Researcher: The target is an endonuclease domain-containing protein from Geodermatophilaceae.

Target sequence: MRLLLHRSDLPTPTAQHRVLDARGRFVAIVDFAWPERRIALEYDGRWHGEPGQFAKDRARLNRLTAAGWRVLFVTAEDMRDPALLLRRIAAALAW

Starting nanobody, numbered sequentially like the target: DVQLQASGGGSVQAGGSLRLSCVASQNISSFLYMGWYRQVPGSQRERVALIPDVEARYAGSVEGRFTISRDNAKNSIYLQMNNLKPEDSAVYYCRAYRKRSYWGQGTQVTVSS

Predicted complex (target, then binder):
Amino acid sequence: MRLLLHRSDLPTPTAQHRVLDARGRFVAIVDFAWPERRIALEYDGRWHGEPGQFAKDRARLNRLTAAGWRVLFVTAEDMRDPALLLRRIAAALAW
Amino acid sequence: DVQLQASGGGSVQAGGSLRLSCVASQNISSFLYMGWYRQVPGSQRERVALIPDVEARYAGSVEGRFTISRDNAKNSIYLQMNNLKPEDSAVYYCRAYRKRSYWGQGTQVTVSS
């Protein structure tokens, strides 16, 4: 993932970006970010079936959204077509 | 080194149509996206339409009236503008993005009531 983004025509993202809310409180660390656009990109591989993990992931997403961030999730299927994935990311950054 | 040339603007009465063209000096398939923006004097440039790949996106104010399209063979994108309204009057700019933005010179659209 990191190498694909680095060698792409996209603006360079910040890896492991700390997201803060409007009061400066910690919200989350996201895999990749374009903070000027409030867009995060994350690999969707964290669901392991542990009790309560789904609720924690949803709560985290809700906090990110409340902080004004859009989160794009990258699946293994998306990685099978990297060119389309990059165009999707570019469209989100442009809009 | 990327050059974009926009054309097709003009004056039209409300309800009329215009078709804008933007020709690139390079193969347009090399850009991550292309699109149309517009600007009224004293305001920020606003998004009108984007075409990153197969699906276009539109500003809500033009959806259903404007259609963006591309012709890779002619290295061009187009904006078909139907049912034009006075509030559509602006300078229209084309944009192409690859690592950075490249902008055309703009073409004036004036819609009179």

Modeller: All structures and outcomes here come from comparing computed models, not from measurement.

Researcher: The first mutant has L to V at position 32, P to E at 52 and V to R at 54. L32 rests against the target's D9, L10 and A90, P52 meets its A91 and hydrogen-bonds through backbone to its R87, and V54 has no steady partner. Is it predicted to outperform the starting design?

Modeller: No, it underperforms, and the model cannot place it reliably. Shorter valine may underfill the space at 32. The starting design remains the running best.

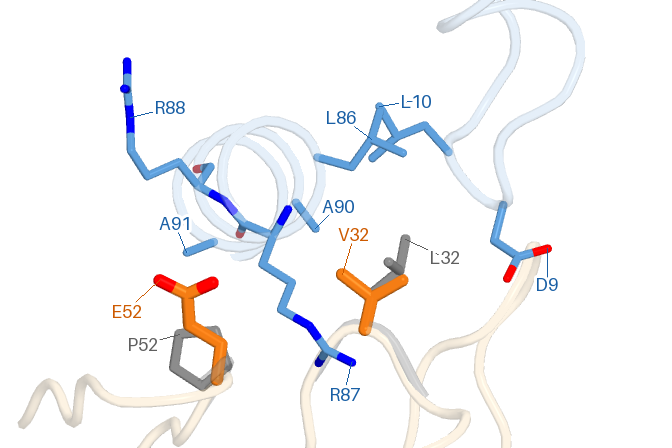
L to V at 32 and P to E at 52, overlaid on the earlier pose near target D9, L10 and R87, with old side chains gray, new ones orange and target residues blue. Only one of the repeated predictions is pictured each time, with dashes for its possible hydrogen bonds; the text follows the consensus of the predictions, so the two can differ.

Researcher: Next come S to T at position 29, L to P at 32 and L to I at 50. S29 has a backbone hydrogen bond to the target's R87, and L50 lies against its A94 and W95. Which way would predicted binding move?

Modeller: Downward, with no dependable pose. Proline might distort the first binding loop, CDR1.

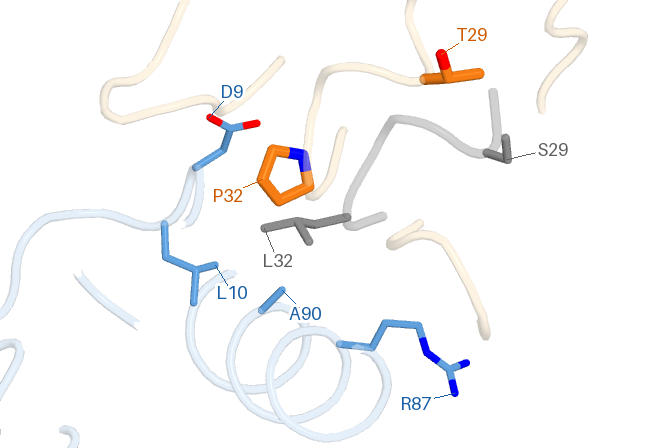
L to P at 32 and S to T at 29, with target D9, L10, R87 and A90.

Researcher: Take P to R at position 52 and Y to H at 97, where tyrosine touches the target's P11. Does predicted binding retain, exceed or fall short of the running best's?

Modeller: It falls short, and its placement is uncertain. The target's R87 and R88 could repel an arginine at 52.

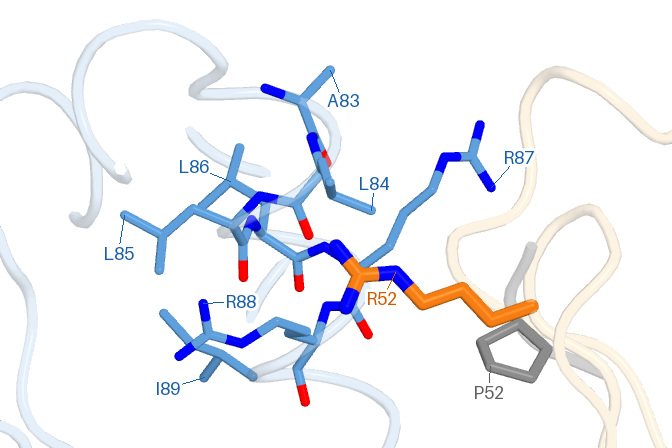
P to R at 52, overlaid on the earlier pose near target L84, R87 and R88.

Researcher: Now S to G at position 30, R to F at 57 and K to I at 99. S30 has no steady partner, R57 touches the target's W95, and K99 contacts its D9, with a backbone hydrogen bond. Does predicted binding go down?

Modeller: No, it stays about level. F57 adds the target's A91 and A92, but positions 31, 52 and 99 lose backbone hydrogen bonds. Gains and losses may cancel, and the running best stands.

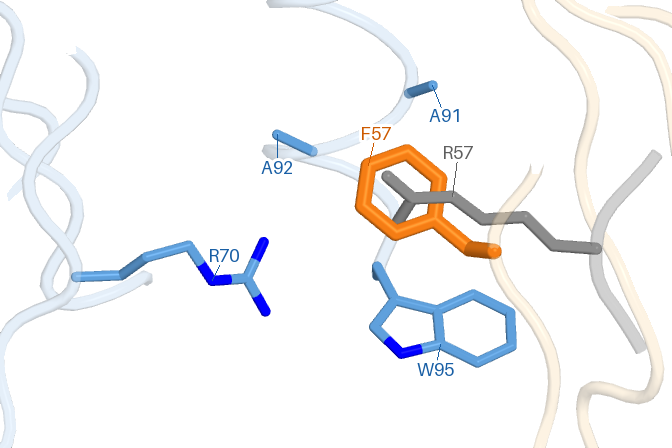
R to F at 57, with target R70, A91, A92 and W95.

Researcher: Suppose L to I at position 32 and P to E at 52, by the target's L10 and R87 respectively, leave predicted binding about equal. True or false?

Modeller: False; it is worse, with no settled pose. Glutamate looks complementary to the target's arginines, but charge alone may not be enough there.

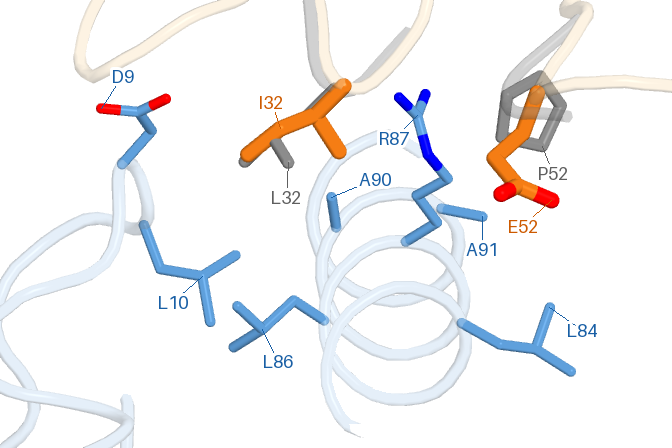
L to I at 32 and P to E at 52, overlaid on the earlier pose near target D9, L10 and R87.

Researcher: Consider Y to L at position 33 and L to V at 50. Y33 covers the target's A90 and A94, and L50 its A94 and W95. Is this mutant expected to outperform the running best?

Modeller: No, it underperforms and cannot be positioned confidently. Smaller side chains probably struggle to reach a helix face lined with alanines.

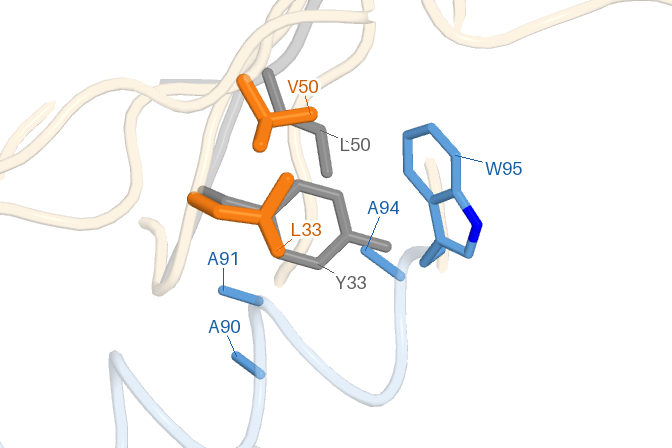
Y to L at 33 and L to V at 50, with target A90, A91, A94 and W95.

Researcher: What about L to Y at position 32 and P to Y at 52? The old residues touch the target's D9, L10 and A90, and its R87 and A91, respectively. Where would predicted binding go?

Modeller: Sharply upward, making this the running best. Y32 keeps leucine's partners, adds the target's L86 and R87, and hydrogen-bonds to its D9 backbone. Y52 lies along the target's R87, R88 and A91. Elsewhere, the binder's Y33 and L50 reach A91, and its R98 forms a salt bridge with D9. The rings probably fill space left empty before, though their shares cannot be separated.

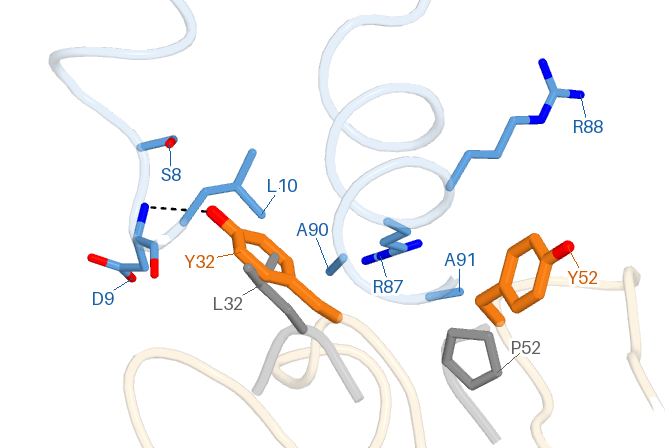
L to Y at 32 and P to Y at 52, with target D9, L10, R87, R88 and A91.

Researcher: On that background, take S to D at position 29, E to I at 55 and R to I at 57. S29 bonds through backbone to the target's R87, E55 forms a salt bridge with its R88, and R57 touches its W95 near its R70. Is predicted binding retained, exceeded or reduced?

Modeller: Exceeded, so all three changes enter the running best. D29 keeps the bond, I57 stays on the target's W95, and Y52 gains its L84, while I55 has no steady partner. Removing repulsion at 57 and placing an acid near the target's R87 may outweigh the lost salt bridge.

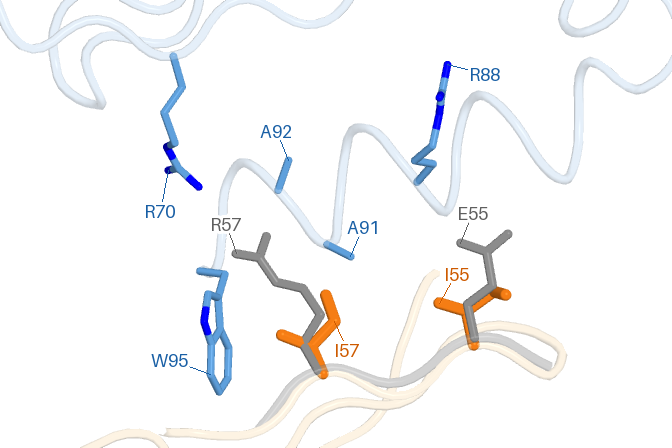
R to I at 57 and E to I at 55, with target R70, R88 and W95.

Researcher: Next are L to F at position 50 and R to W at 95. L50 sits against the target's A91 and W95, and the binder's R95 grazes the target's A94. Does predicted binding drop?

Modeller: Yes, steeply, and no reliable pose emerges. The added rings may crowd the interface.

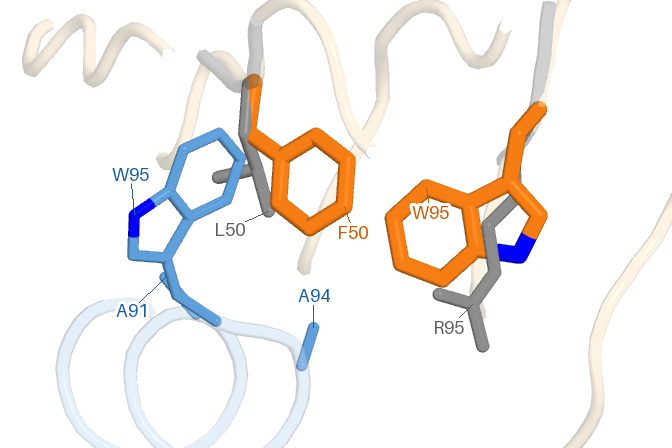
L to F at 50 and R to W at 95, overlaid on the earlier pose near target A91, A94 and W95.

Researcher: Now D to Y at position 29, D to Y at 53 and Y to I at 58. D29 bonds to the target's R87, D53 touches its L84, and Y58 brushes its W95. True or false: predicted binding is about unchanged?

Modeller: False; it is far worse. Y29 keeps the backbone bond and Y53 gains a hydrogen bond to the target's R87, but Y32 loses its contact with L86. Removing two acids near the target's arginines may be costly.

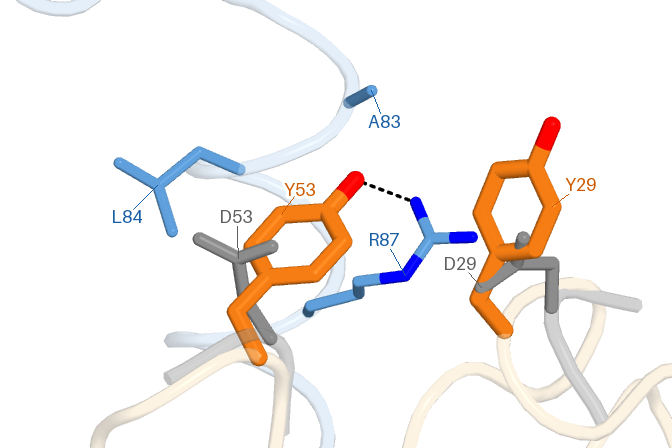
D to Y at 53 and at 29, with target A83, L84 and R87.

Researcher: Take D to S at position 29, by the target's R87, and Y to L at 32, where the ring spans its D9 loop and helix. Is this predicted to beat the running best?

Modeller: No, it does far worse. S29 keeps the backbone bond, but L32 loses the target's L86, R87 and the hydrogen bond to D9. The binder's R98 salt bridge goes too. Tyrosine's loss is the likelier cause, since serine accompanied the earlier large gain.

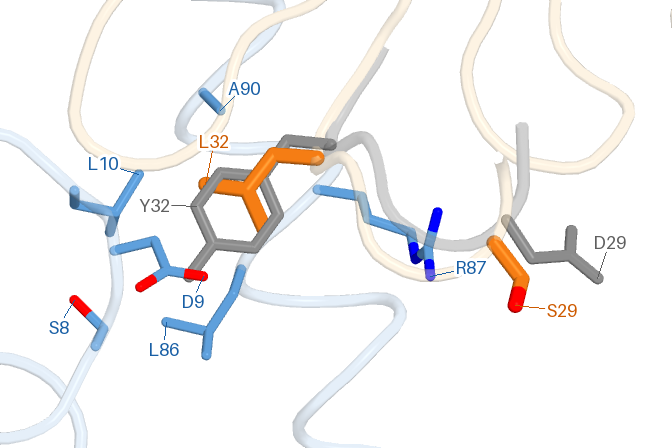
Y to L at 32 and D to S at 29, with target D9, L10, L86 and R87.

Researcher: How would Y to F at position 52 and Y to E at 97 shift predicted binding? Y52 covers the target's L84, R87, R88 and A91, while Y97 skims its D9 and P11.

Modeller: Far downward. F52 keeps the same partners and E97 has no steady one, so contacts explain little. The missing hydroxyl could matter, as could an acid near the target's D9.

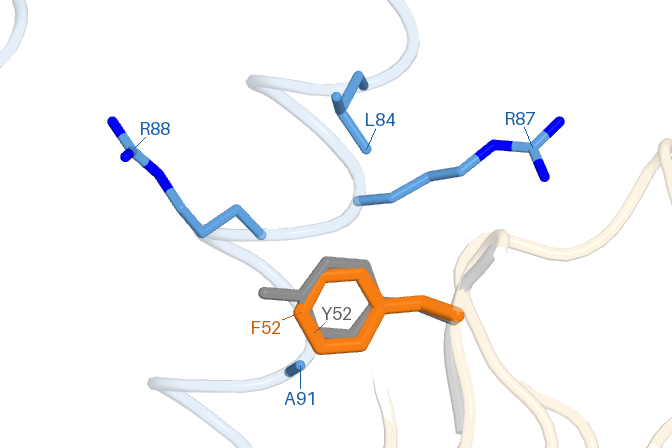
Y to F at 52, with target L84, R87, R88 and A91.

Researcher: Consider I to T at position 57, Y to M at 58 and R to T at 95. I57 rests on the target's W95, Y58 grazes it, and R95 grazes its A94. Does predicted binding match, exceed or fall short?

Modeller: It falls short. T57 and M58 keep their contacts, T95 has no steady partner, and R98 no longer lies against the target's D9. Threonine may suit tryptophan less well than the more hydrophobic isoleucine.

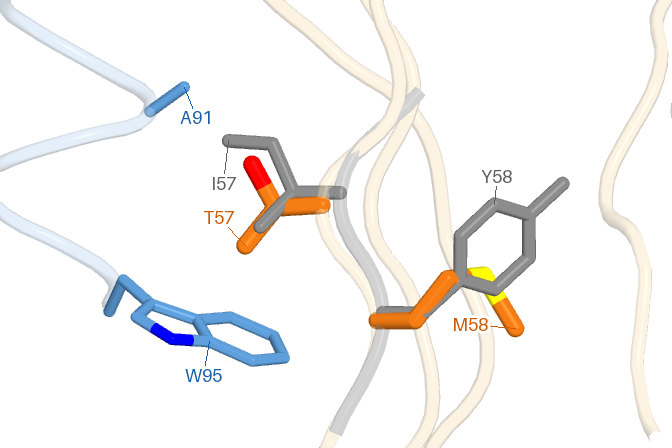
I to T at 57 and Y to M at 58, with target A91 and W95.

Researcher: Next, Y to Q at position 52, I to V at 57 and Y to V at 97. The old residues meet the target's helix, W95 and D9 loop, respectively. Does predicted binding fall?

Modeller: Yes, greatly, leaving no trustworthy pose. All three side chains shrink, which probably costs packing surface.

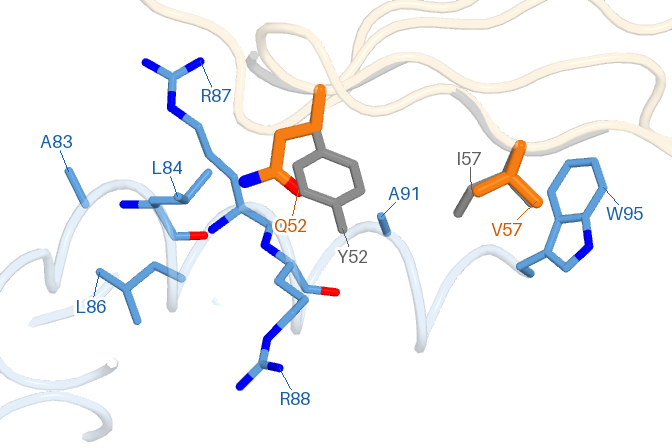
Y to Q at 52 and I to V at 57, overlaid on the earlier pose near target R87, R88 and W95.

Researcher: F to L at position 31 and A to M at 59 replace residues that only brush the target's R87 and W95, respectively. Predicted binding stays about equal: true or false?

Modeller: False; it is far worse, and the pose is uncertain. Such light contacts do not explain the drop, though either residue might support the binder's own shape.

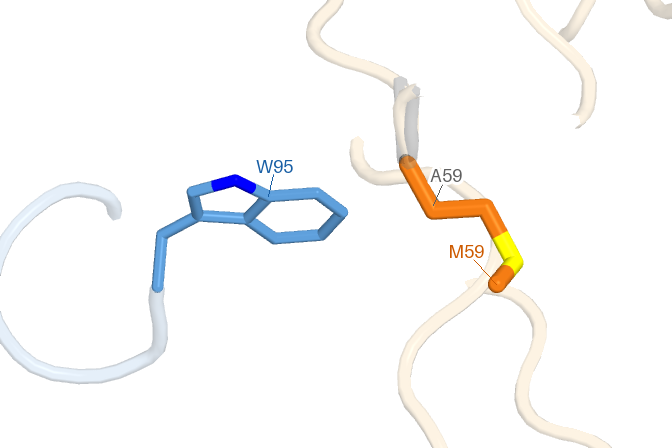
A to M at 59, overlaid on the earlier pose near target W95.

Researcher: Now F to Y at position 31, L to I at 50 and Y to L at 52. F31 skims the target's R87, L50 meets its A91 and W95, and Y52 lines its helix. Is this mutant expected to outperform the running best?

Modeller: No, it underperforms by a wide margin. Y31 gains a backbone bond to the target's R87, but L52 loses L84 and A91. The target's W95 loses I50, I57 and its hydrogen bond with the binder's R47, suggesting that this end of the interface loosens.

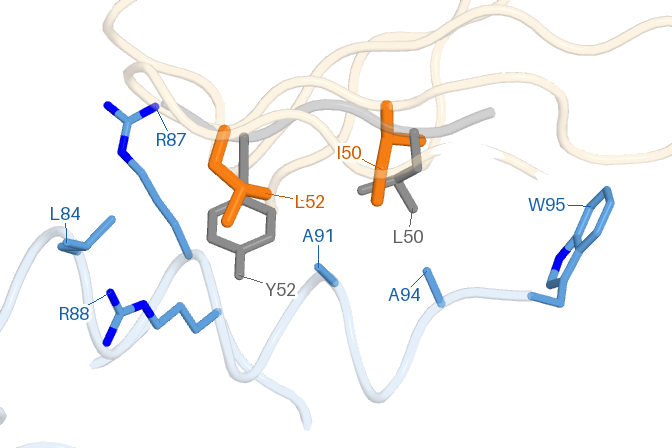
Y to L at 52 and L to I at 50, with target L84, R87, A91 and W95.

Researcher: Where would D to Y at position 29 and D to T at 53 take predicted binding? These aspartates contact the target's R87 and L84, respectively.

Modeller: Downward. Both contacts persist, so the cost may again be lost negative charge near the target's arginines.

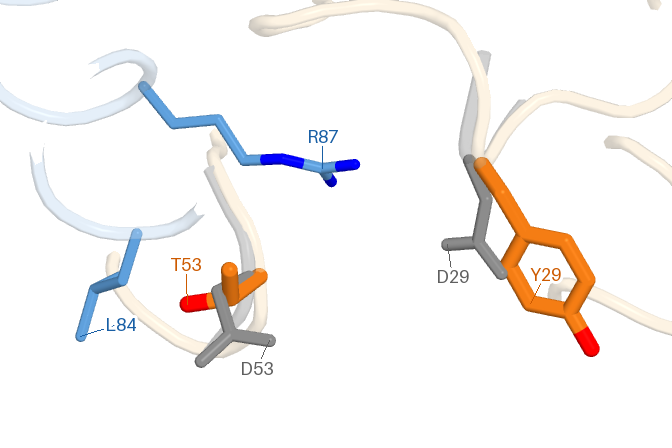
D to T at 53 and D to Y at 29, with target L84 and R87.

Researcher: Take Y to L at position 32 and Y to A at 52, where both rings flank the target's R87. Is predicted binding retained, exceeded or reduced?

Modeller: Greatly reduced. L32 keeps only the target's D9, L10 and A90, A52 keeps only its R87, and the binder's R98 loses its salt bridge. This fits the rings carrying much of the interface.

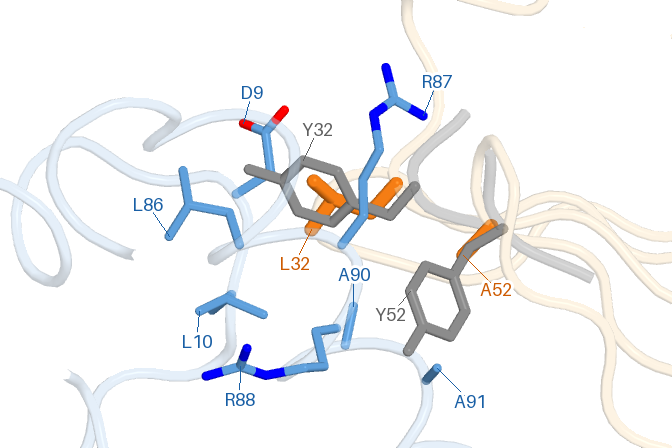
Y to L at 32 and Y to A at 52, with target D9, L86, R87, R88 and A91.

Researcher: Consider Y to F at position 52, on the target's helix, and R to H at 98, where arginine pairs with its D9. Does predicted binding go down?

Modeller: Yes, a long way, without a convincing pose. Shorter, mostly neutral histidine probably cannot replace the salt bridge, though phenylalanine may share the blame.

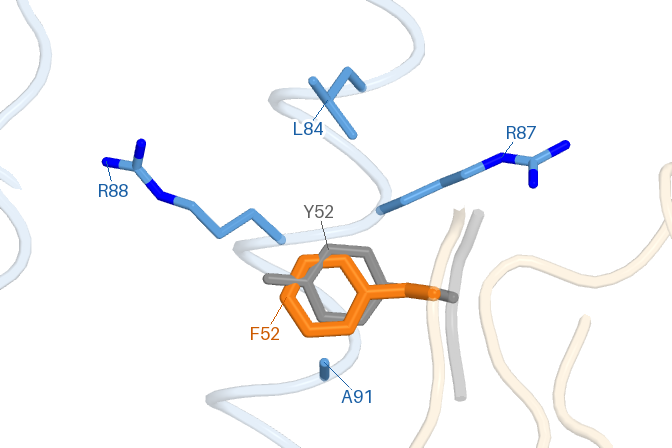
Y to F at 52, with target L84, R87, R88 and A91.

Researcher: Which design is best overall?

Modeller: The one carrying D29, Y32, Y52, I55 and I57. It has a confidently modelled interface and is predicted to bind far better than the start.

Final sequence: DVQLQASGGGSVQAGGSLRLSCVASQNIDSFYYMGWYRQVPGSQRERVALIYDVIAIYAGSVEGRFTISRDNAKNSIYLQMNNLKPEDSAVYYCRAYRKRSYWGQGTQVTVSS

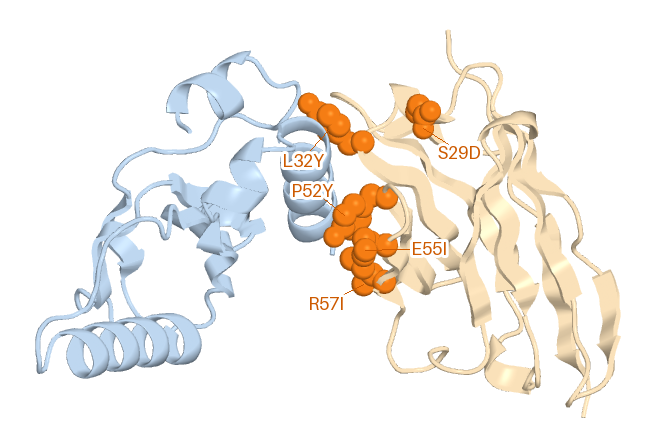
The whole final complex, target pale blue and binder pale orange, with side chains that differ from the start as orange spheres.

Researcher: What does this target want from a binder?

Modeller: The predictions favor tyrosine at binder position 32, linking the target's D9 loop to its helix, and at 52, along its L84, R87, R88 and A91. They favor Y33 over the helix alanines, L50 and I57 against the target's W95, R98 paired with its D9, and aspartates at 29 and 53 near its arginine-rich stretch.

They disfavor smaller residues at 32 and 52, even phenylalanine at 52, resizing L50, and adding bulk at 59 or 95. Because the changes always came in groups, each single-position preference remains an inference.